# Designing a minibinder for an FHA domain-containing protein from Onchocercidae

Target sequence: MPVLAVLKGNDMDAYPVQQMNTAIGIDSSCDLNLRKIAPLCRAIAGRHAMLLFNKVTRRFELVLKHGNCFRVDGITYKNSDDSVKNILLCTCTGSSSVNYRHEIAYLHHGSIIDIGCARLIFASFF

Starting binder sequence: MPSLEEYRQGVKKLKRSIKILKRKLRIALKAGDKKKANDTDQIIDTRIEAVKILKKYIKEEAAK

Here is the predicted structure of the unmutated complex.
């Protein structure tokens, strides 16, 4: 399976994205498990988000699972306004209220992704 | 799916972007902008790792 992108966090080997859908979270079923780089963080859900590759547009989307949030390039995204239990991110709480967004973030080369205490840098090649 | 030539071009683009980012890092450091410097450094590290991964993939595919 060809390499479509790379995700890299601190204290982890670079993760080659070689599939159309990548589950991200702390559950053992996730393709990218964040427990290693944020072992004490309680703001990361078991299946927190999905990284989706659209082969027609060759673009990546980061999609939240219900009740979760993440930050991409300084913008906070949350899945609807009715489930905010994970809105309080460990490293993102230095602020204020979030500027609401939809549950889908479109990634670009160099996007900085914050999920709880975990920070991932996205690199694409195309 | 990307062709082998597209991957080779991707490596060249990543290497050029690393040079540009190193200049931006120097600028951020001179300005005392610690957040921008840290963010830029993390992006540089990620692109360096991406180059390593792509070179390995190209080598493996070229050997088929």

All structures and binding effects described here are computational predictions, not measurements.

## The helices and the target's terminal residues

Trial 1, Asp39→Glu + Leu54→Gln, weakens the modelled interaction, so the starting binder remains the parent sequence. On the binder's second helix, Asp39 forms a salt bridge with target Arg119, and Leu54 rests against target Phe125. The variant has no reliable pose. Glutamate preserves the charge, so the likelier cost is putting a polar amide beside an aromatic ring.

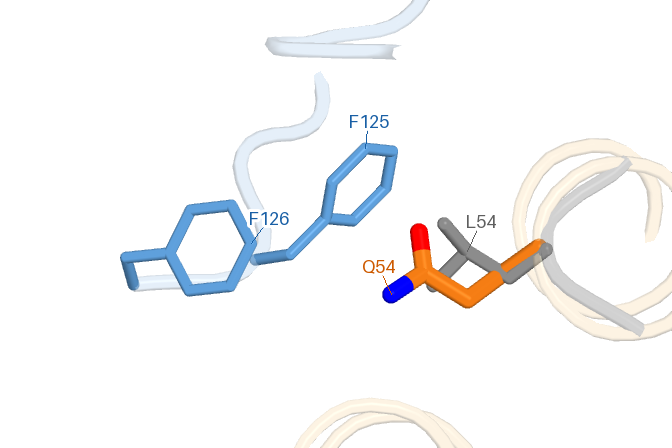
Leu54→Gln near target Phe125 and Phe126, with the variant overlaid on the earlier pose (old side chain gray, new orange, target blue). In every panel, a dashed line is a polar contact in that particular model; only those that persist from model to model count as bonds in the text.

In trial 2, Tyr7→Phe + Ser17→Val is predicted to be harmless but no better, and is not kept. Both sit on the first helix. The binder's Tyr7 hydrogen-bonds to the backbone of target Val3, whereas phenylalanine, lacking the hydroxyl, meets target Val6 and Phe125 in a different pose. Val17 gives up serine's faint contact with target His109.

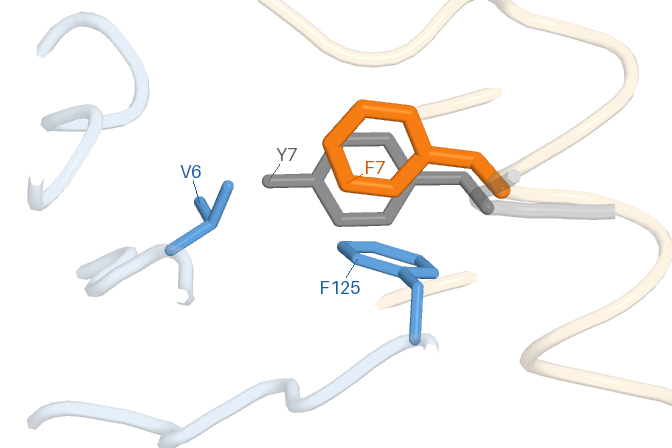
Tyr7→Phe near target Val6 and Phe125, with the old binder overlaid on the new pose.

Pro2→Phe + Glu6→Lys, trial 3, is predicted to be harmful. In the parent sequence, Pro2 lies against target Phe126 and Glu6 pairs with target Arg58. Lysine would face a like charge, which may explain why no dependable pose emerges.

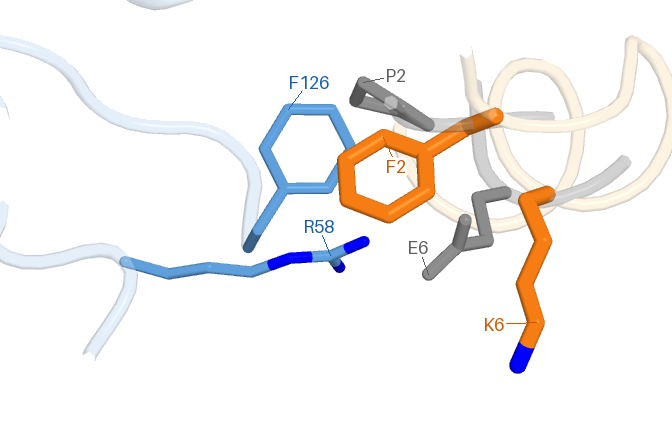
Pro2→Phe + Glu6→Lys near target Arg58 and Phe126, with the variant overlaid on the earlier pose.

The modelled interaction gets weaker with Gln42→Tyr + Ile43→Met in trial 4. The binder's Gln42 rests on the strand residue Ile121 of the target, while Ile43 only grazes target Gly110 and Ile121. The variant's placement is uncertain, leaving the cause unclear.

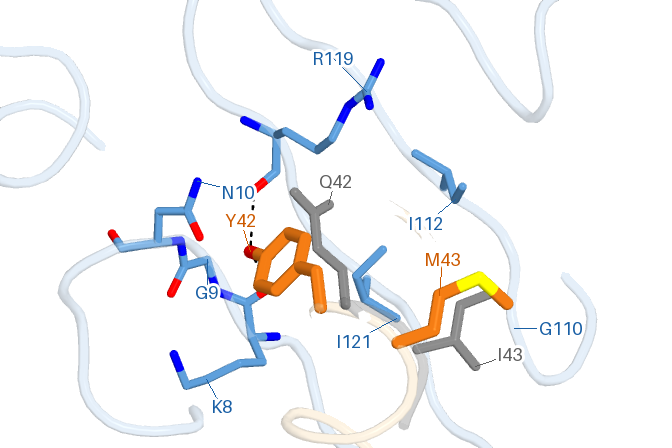
Gln42→Tyr + Ile43→Met near target Lys8, Gly110, Ile112 and Ile121.

With Gly10→Phe + Asp39→Glu in trial 5, the modelled interaction becomes much stronger. Glycine hardly reaches target Phe125, but the new ring on the first helix packs against target His109, Ser124 and Phe125. Glu39 keeps aspartate's contacts with target Ile112 and Arg119. Elsewhere, binder Asp45 gains a salt bridge to target Lys8, and binder Glu6 loses its own to target Arg58. Filling the space beside Phe125 is the likely benefit, although neither substitution is tested alone. Both enter the parent sequence.

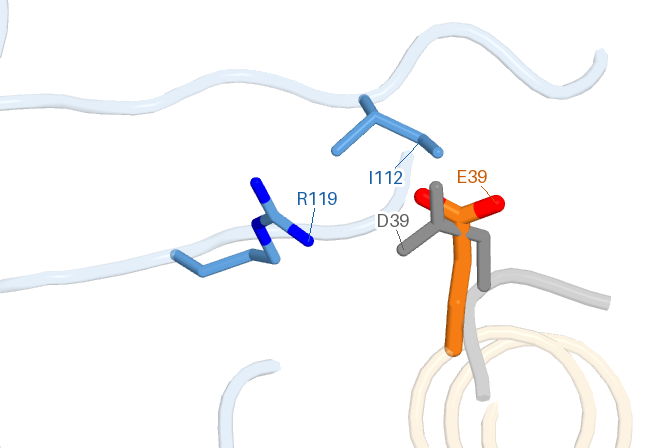
Asp39→Glu beside target Ile112 and Arg119.

Trial 6, Met1→Leu + Tyr7→His, is predicted to be very harmful. The binder's Met1 reaches target Pro2, Leu4 and Phe53, while the shorter, branched leucine touches only target Met1 and Pro2. His7 retains the hydrogen bond to target Val3 but shifts its packing from target Pro2 to Phe125. Preserving that bond is evidently not enough.

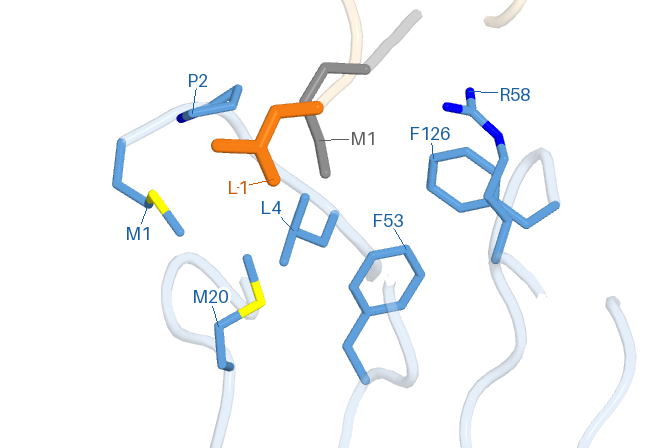
Met1→Leu among target Met1, Pro2, Leu4 and Phe53.

The modelled interaction also weakens sharply in trial 7, with Met1→Val + Pro2→Leu, and no convincing pose is found. Valine probably cannot match methionine's reach toward target Phe53, and leucine replaces the rigid proline ring that lies against target Phe125 and Phe126.

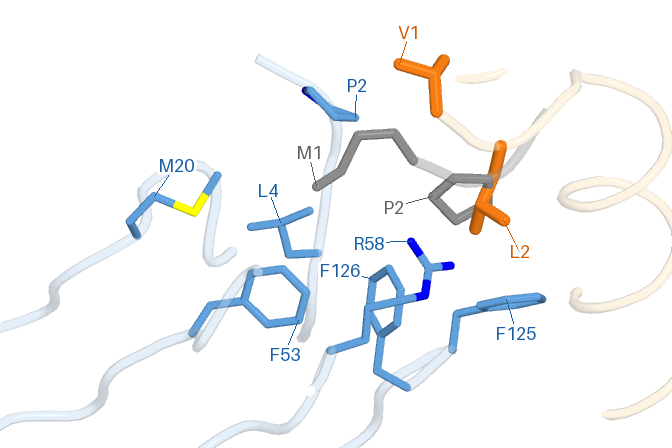
Met1→Val + Pro2→Leu near target Leu4, Phe53 and Phe126, with the variant overlaid on the earlier pose.

## The second helix against the target's loops and strands

Ile43→Arg + Arg47→Thr, trial 8, makes the modelled interaction stronger. Where isoleucine merely brushes target Ile121, Arg43 forms a salt bridge with target Asp73, hydrogen-bonds to the backbone of target Gly110 and packs against Gly110 and Ile112. A long, positively charged side chain seems well matched to these loop partners. Thr47 keeps arginine's contact with target His109 and adds a hydrogen bond. Binder Phe10 and Lys13 also pick up target Phe126. The pair is carried forward.

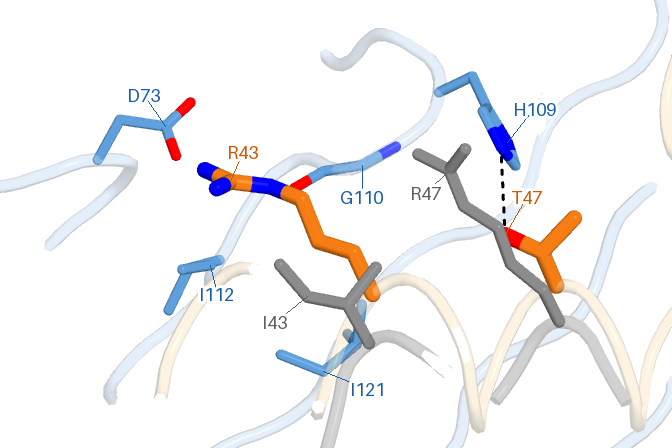
Ile43→Arg + Arg47→Thr beside target Asp73, His109, Gly110 and Ile112.

In trial 9, Tyr7→Ile + Gln42→Trp is predicted to do considerable harm, and the binder cannot be placed with confidence. Isoleucine has no side-chain group to hydrogen-bond with target Val3, and tryptophan puts a large ring where glutamine meets target Ile121. Either could be responsible.

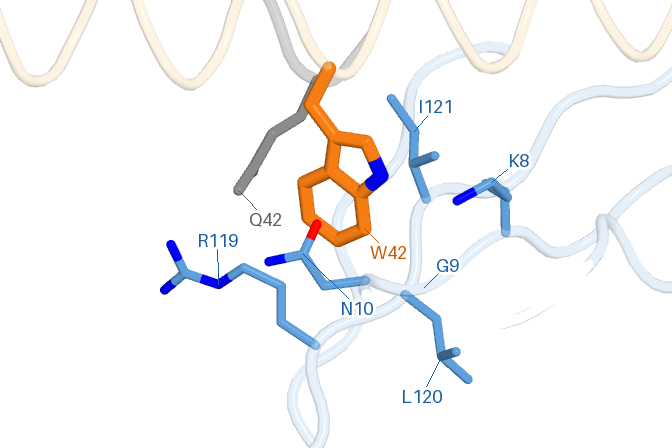
Gln42→Trp near target Lys8, Asn10, Arg119 and Ile121.

Ala50→Tyr + Leu54→Val leaves the modelled interaction much weaker in trial 10. The binder's Ala50 touches only target Val6. Tyrosine extends to target Ala5, Ala123 and Ser124 and hydrogen-bonds to the backbones of target Leu4 and Phe125. However, Val54 loses leucine's contacts with target Val3 and Phe125, and binder Leu14 and Phe10 come away from target Phe125 and Phe126, respectively. The new ring may disturb the existing fit.

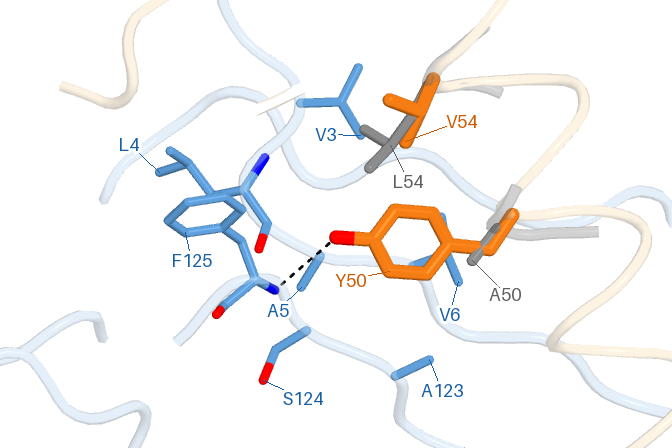
Ala50→Tyr + Leu54→Val near target Val3, Val6, Ala123 and Phe125.

Trial 11 brings Pro2→Gln + Ala50→Phe, which is predicted to be harmful. Gln2 loses proline's contact with target Phe126. Phe50 spreads across much the same surface as tyrosine, while binder Phe10 again leaves target Phe126 and binder Ile53 leaves target Val6. Bulk at position 50 appears to gain contacts at its neighbors' expense.

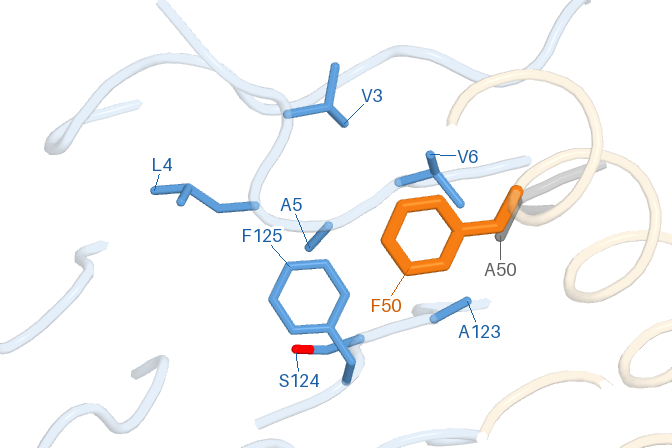
Ala50→Phe among target Val3, Val6, Ala123 and Phe125.

For Gln42→Trp + Glu49→Leu in trial 12, the modelled interaction is far weaker. Trp42 adds target Asn10 and Arg119 to its contact with Ile121, and Leu49 adds target Lys8 to Ala14, while binder Ile53 loses that alanine. The contacts do not readily explain the drop, though both substitutions bring hydrophobic groups to a rather polar surface.

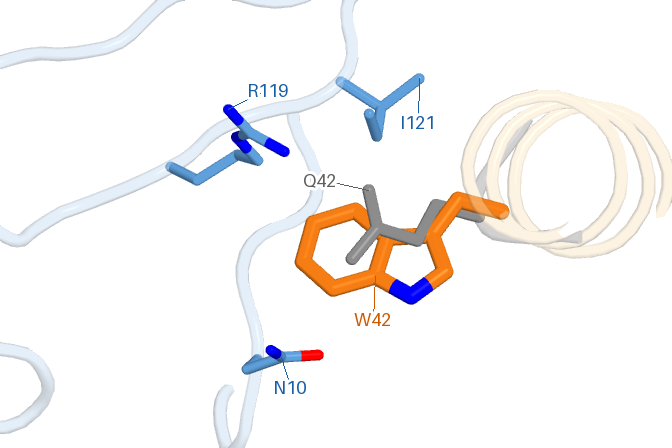
Gln42→Trp beside target Asn10, Arg119 and Ile121.

Met1→Asn + Thr46→Ser, trial 13, is predicted to be strongly harmful. The polar Asn1 scarcely reaches target Pro2, which methionine packs against. Ser46 gains a hydrogen bond to the backbone of target Ile121 but, without threonine's methyl group, no longer touches target Lys8. The lost packing may outweigh the new bond.

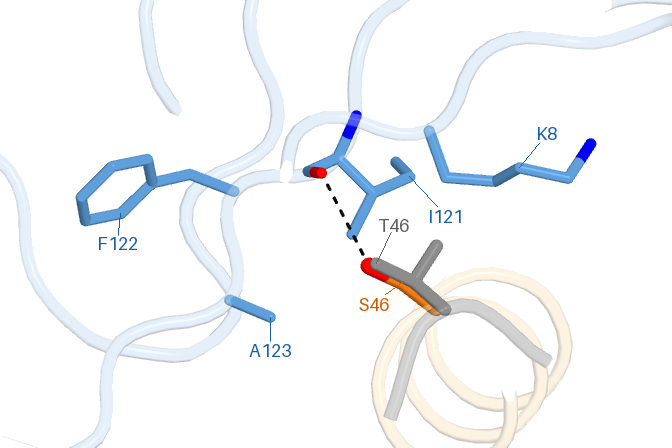
Thr46→Ser near target Lys8, Ile121 and Ala123.

## The first helix and neighboring positions

In trial 14, Met1→Phe + Leu14→Trp greatly weakens the modelled interaction. Phe1 adds target Leu4 and Met20 to methionine's contact with target Pro2, and Trp14 extends beyond target Phe125 to His109, Ala123 and Ser124. Meanwhile, binder Ser17 loses its hydrogen bond to target His109, and binder Phe10 and Lys13 lose target Phe126. Tryptophan may be crowding its neighbors on the helix.

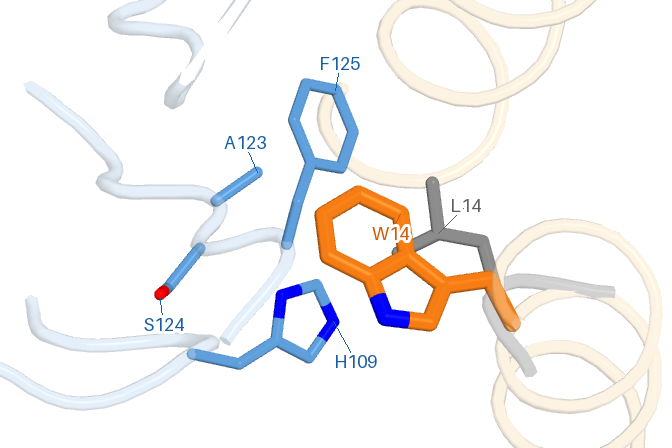
Leu14→Trp beside target His109, Ala123, Ser124 and Phe125.

Trial 15, Tyr7→Leu + Gln42→Ser, is predicted to be harmful. Ser42 still touches target Ile121, but Leu7 makes no lasting contact, forfeiting both tyrosine's hydrogen bond and its packing against target Val3. Binder Leu54 also loses that valine, which points to position 7 as the likelier cause.

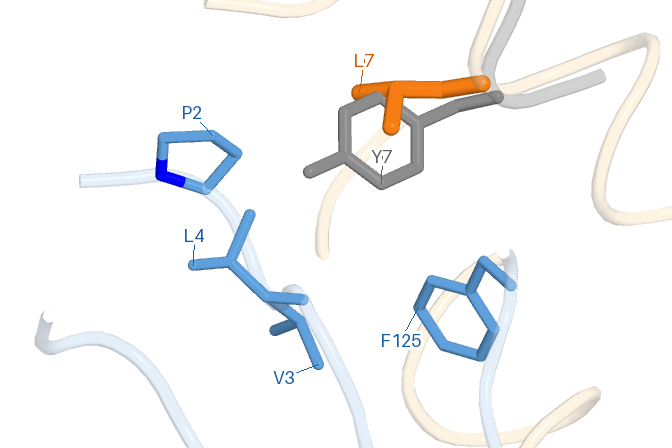
Tyr7→Leu near target Pro2, Val3, Leu4 and Phe125.

The modelled interaction gets stronger with Arg8→Pro + Gln9→Glu in trial 16, and both substitutions join the parent sequence. Neither position makes steady contact with the target before or after, so the effect is presumably indirect. Proline can bend a helix and may reposition the binder's N-terminus: binder Met1 gains target Met1 and Met20, and binder Pro2 gains target Leu4. The improvement comes even though binder Lys13 loses its hydrogen bond to target Phe126.

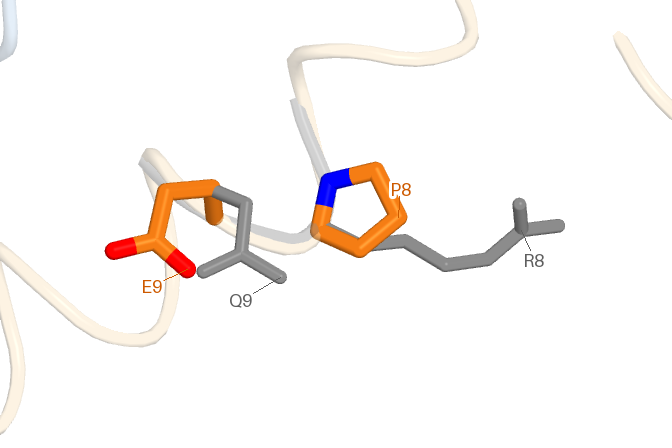
Arg8→Pro + Gln9→Glu, with no target residue close enough to be drawn.

Ala50→Pro + Tyr57→Phe is predicted to be very harmful in trial 17, which yields no trustworthy pose. Proline may distort the second helix just where alanine meets target Val6. Phenylalanine removes only the hydroxyl from a ring that lies against target Pro2 and Val3, so it seems the milder change.

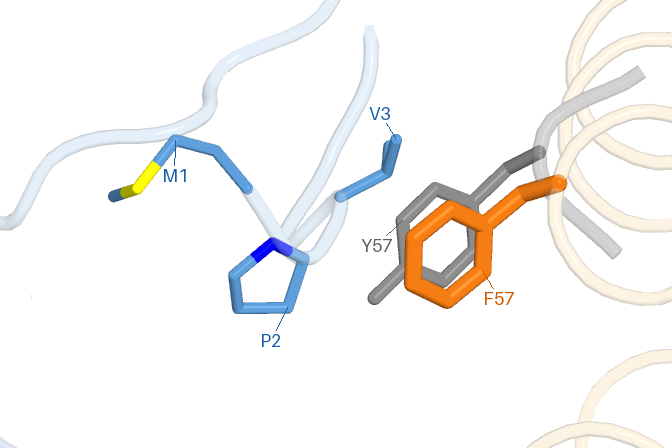
Tyr57→Phe near target Met1, Pro2 and Val3.

Trial 18, Tyr7→Ile + Phe10→Trp, makes the modelled interaction much weaker. Trp10 keeps phenylalanine's contacts with target Phe125 and Phe126, but Ile7 loses target Val3 and only skims target Pro2. Binder Met1 and Ile53 also lose target Leu4 and Pro16, respectively. This fits the earlier results with aliphatic residues at position 7, though tryptophan may contribute.

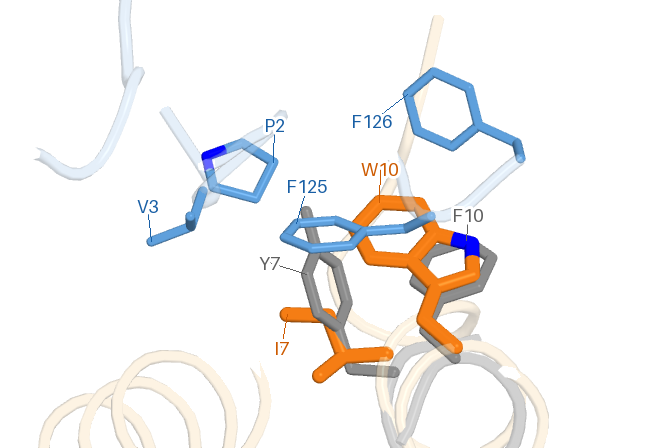
Tyr7→Ile + Phe10→Trp near target Pro2, Val3, Phe125 and Phe126.

With Phe10→Glu + Ala50→Met in trial 19, the predicted harm is large. Glu10 loses target Phe126 and sets a charge against Phe125. Met50 reaches past target Val6 to Ala123, Ser124 and Phe125, while binder Glu6 loses its salt bridge to target Arg58 and binder Tyr7 stops packing on target Val3. Both the missing aromatic ring and the extra bulk are plausible causes.

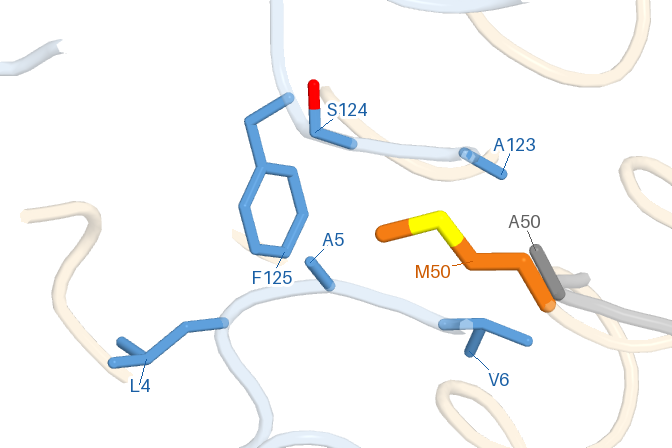
Ala50→Met among target Val6, Ala123, Ser124 and Phe125.

## The interface as a whole

The best design comes from trial 16 and carries Arg8→Pro + Gln9→Glu + Gly10→Phe + Asp39→Glu + Ile43→Arg + Arg47→Thr. Its pose is modelled with confidence, and its predicted interaction is much stronger than the starting binder's.

Final binder sequence: MPSLEEYPEFVKKLKRSIKILKRKLRIALKAGDKKKANETDQRIDTTIEAVKILKKYIKEEAAK

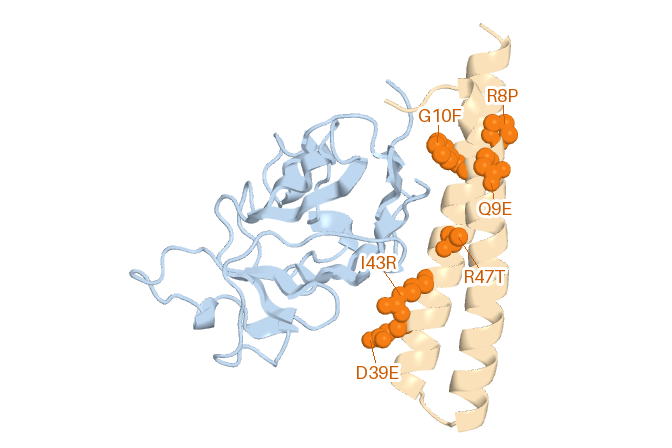
The final complex, with the target pale blue, the binder pale orange and side chains that differ from the start as orange spheres.

The predictions favor a binder that covers the target's hydrophobic terminal residues. Binder Phe10, Leu14 and Leu54 surround target Phe125, while Met1, Pro2, Ile53 and Tyr57 cover the target's N-terminal segment. Position 7 appears to suit an aromatic ring, with tyrosine also bonding to the backbone of target Val3.

Around this patch, the predictions favor matched polar groups: binder Arg43 for target Asp73 and Gly110, Ser17 and Thr47 for target His109, and Glu6 for target Arg58. Along the strands they favor modest side chains, with binder Ala50 against target Val6, and Gln42 and Thr46 against target Ile121.

Because substitutions come in pairs, the cautions for individual positions are inferences. The predictions argue against replacing binder Met1 or Pro2, and against aliphatic residues at position 7, charge at 10, large rings at 14 or 42, bulk or proline at 50, and a shorter or polar residue at 54. Extra contacts from a larger side chain are a poor guide when its neighbors lose theirs.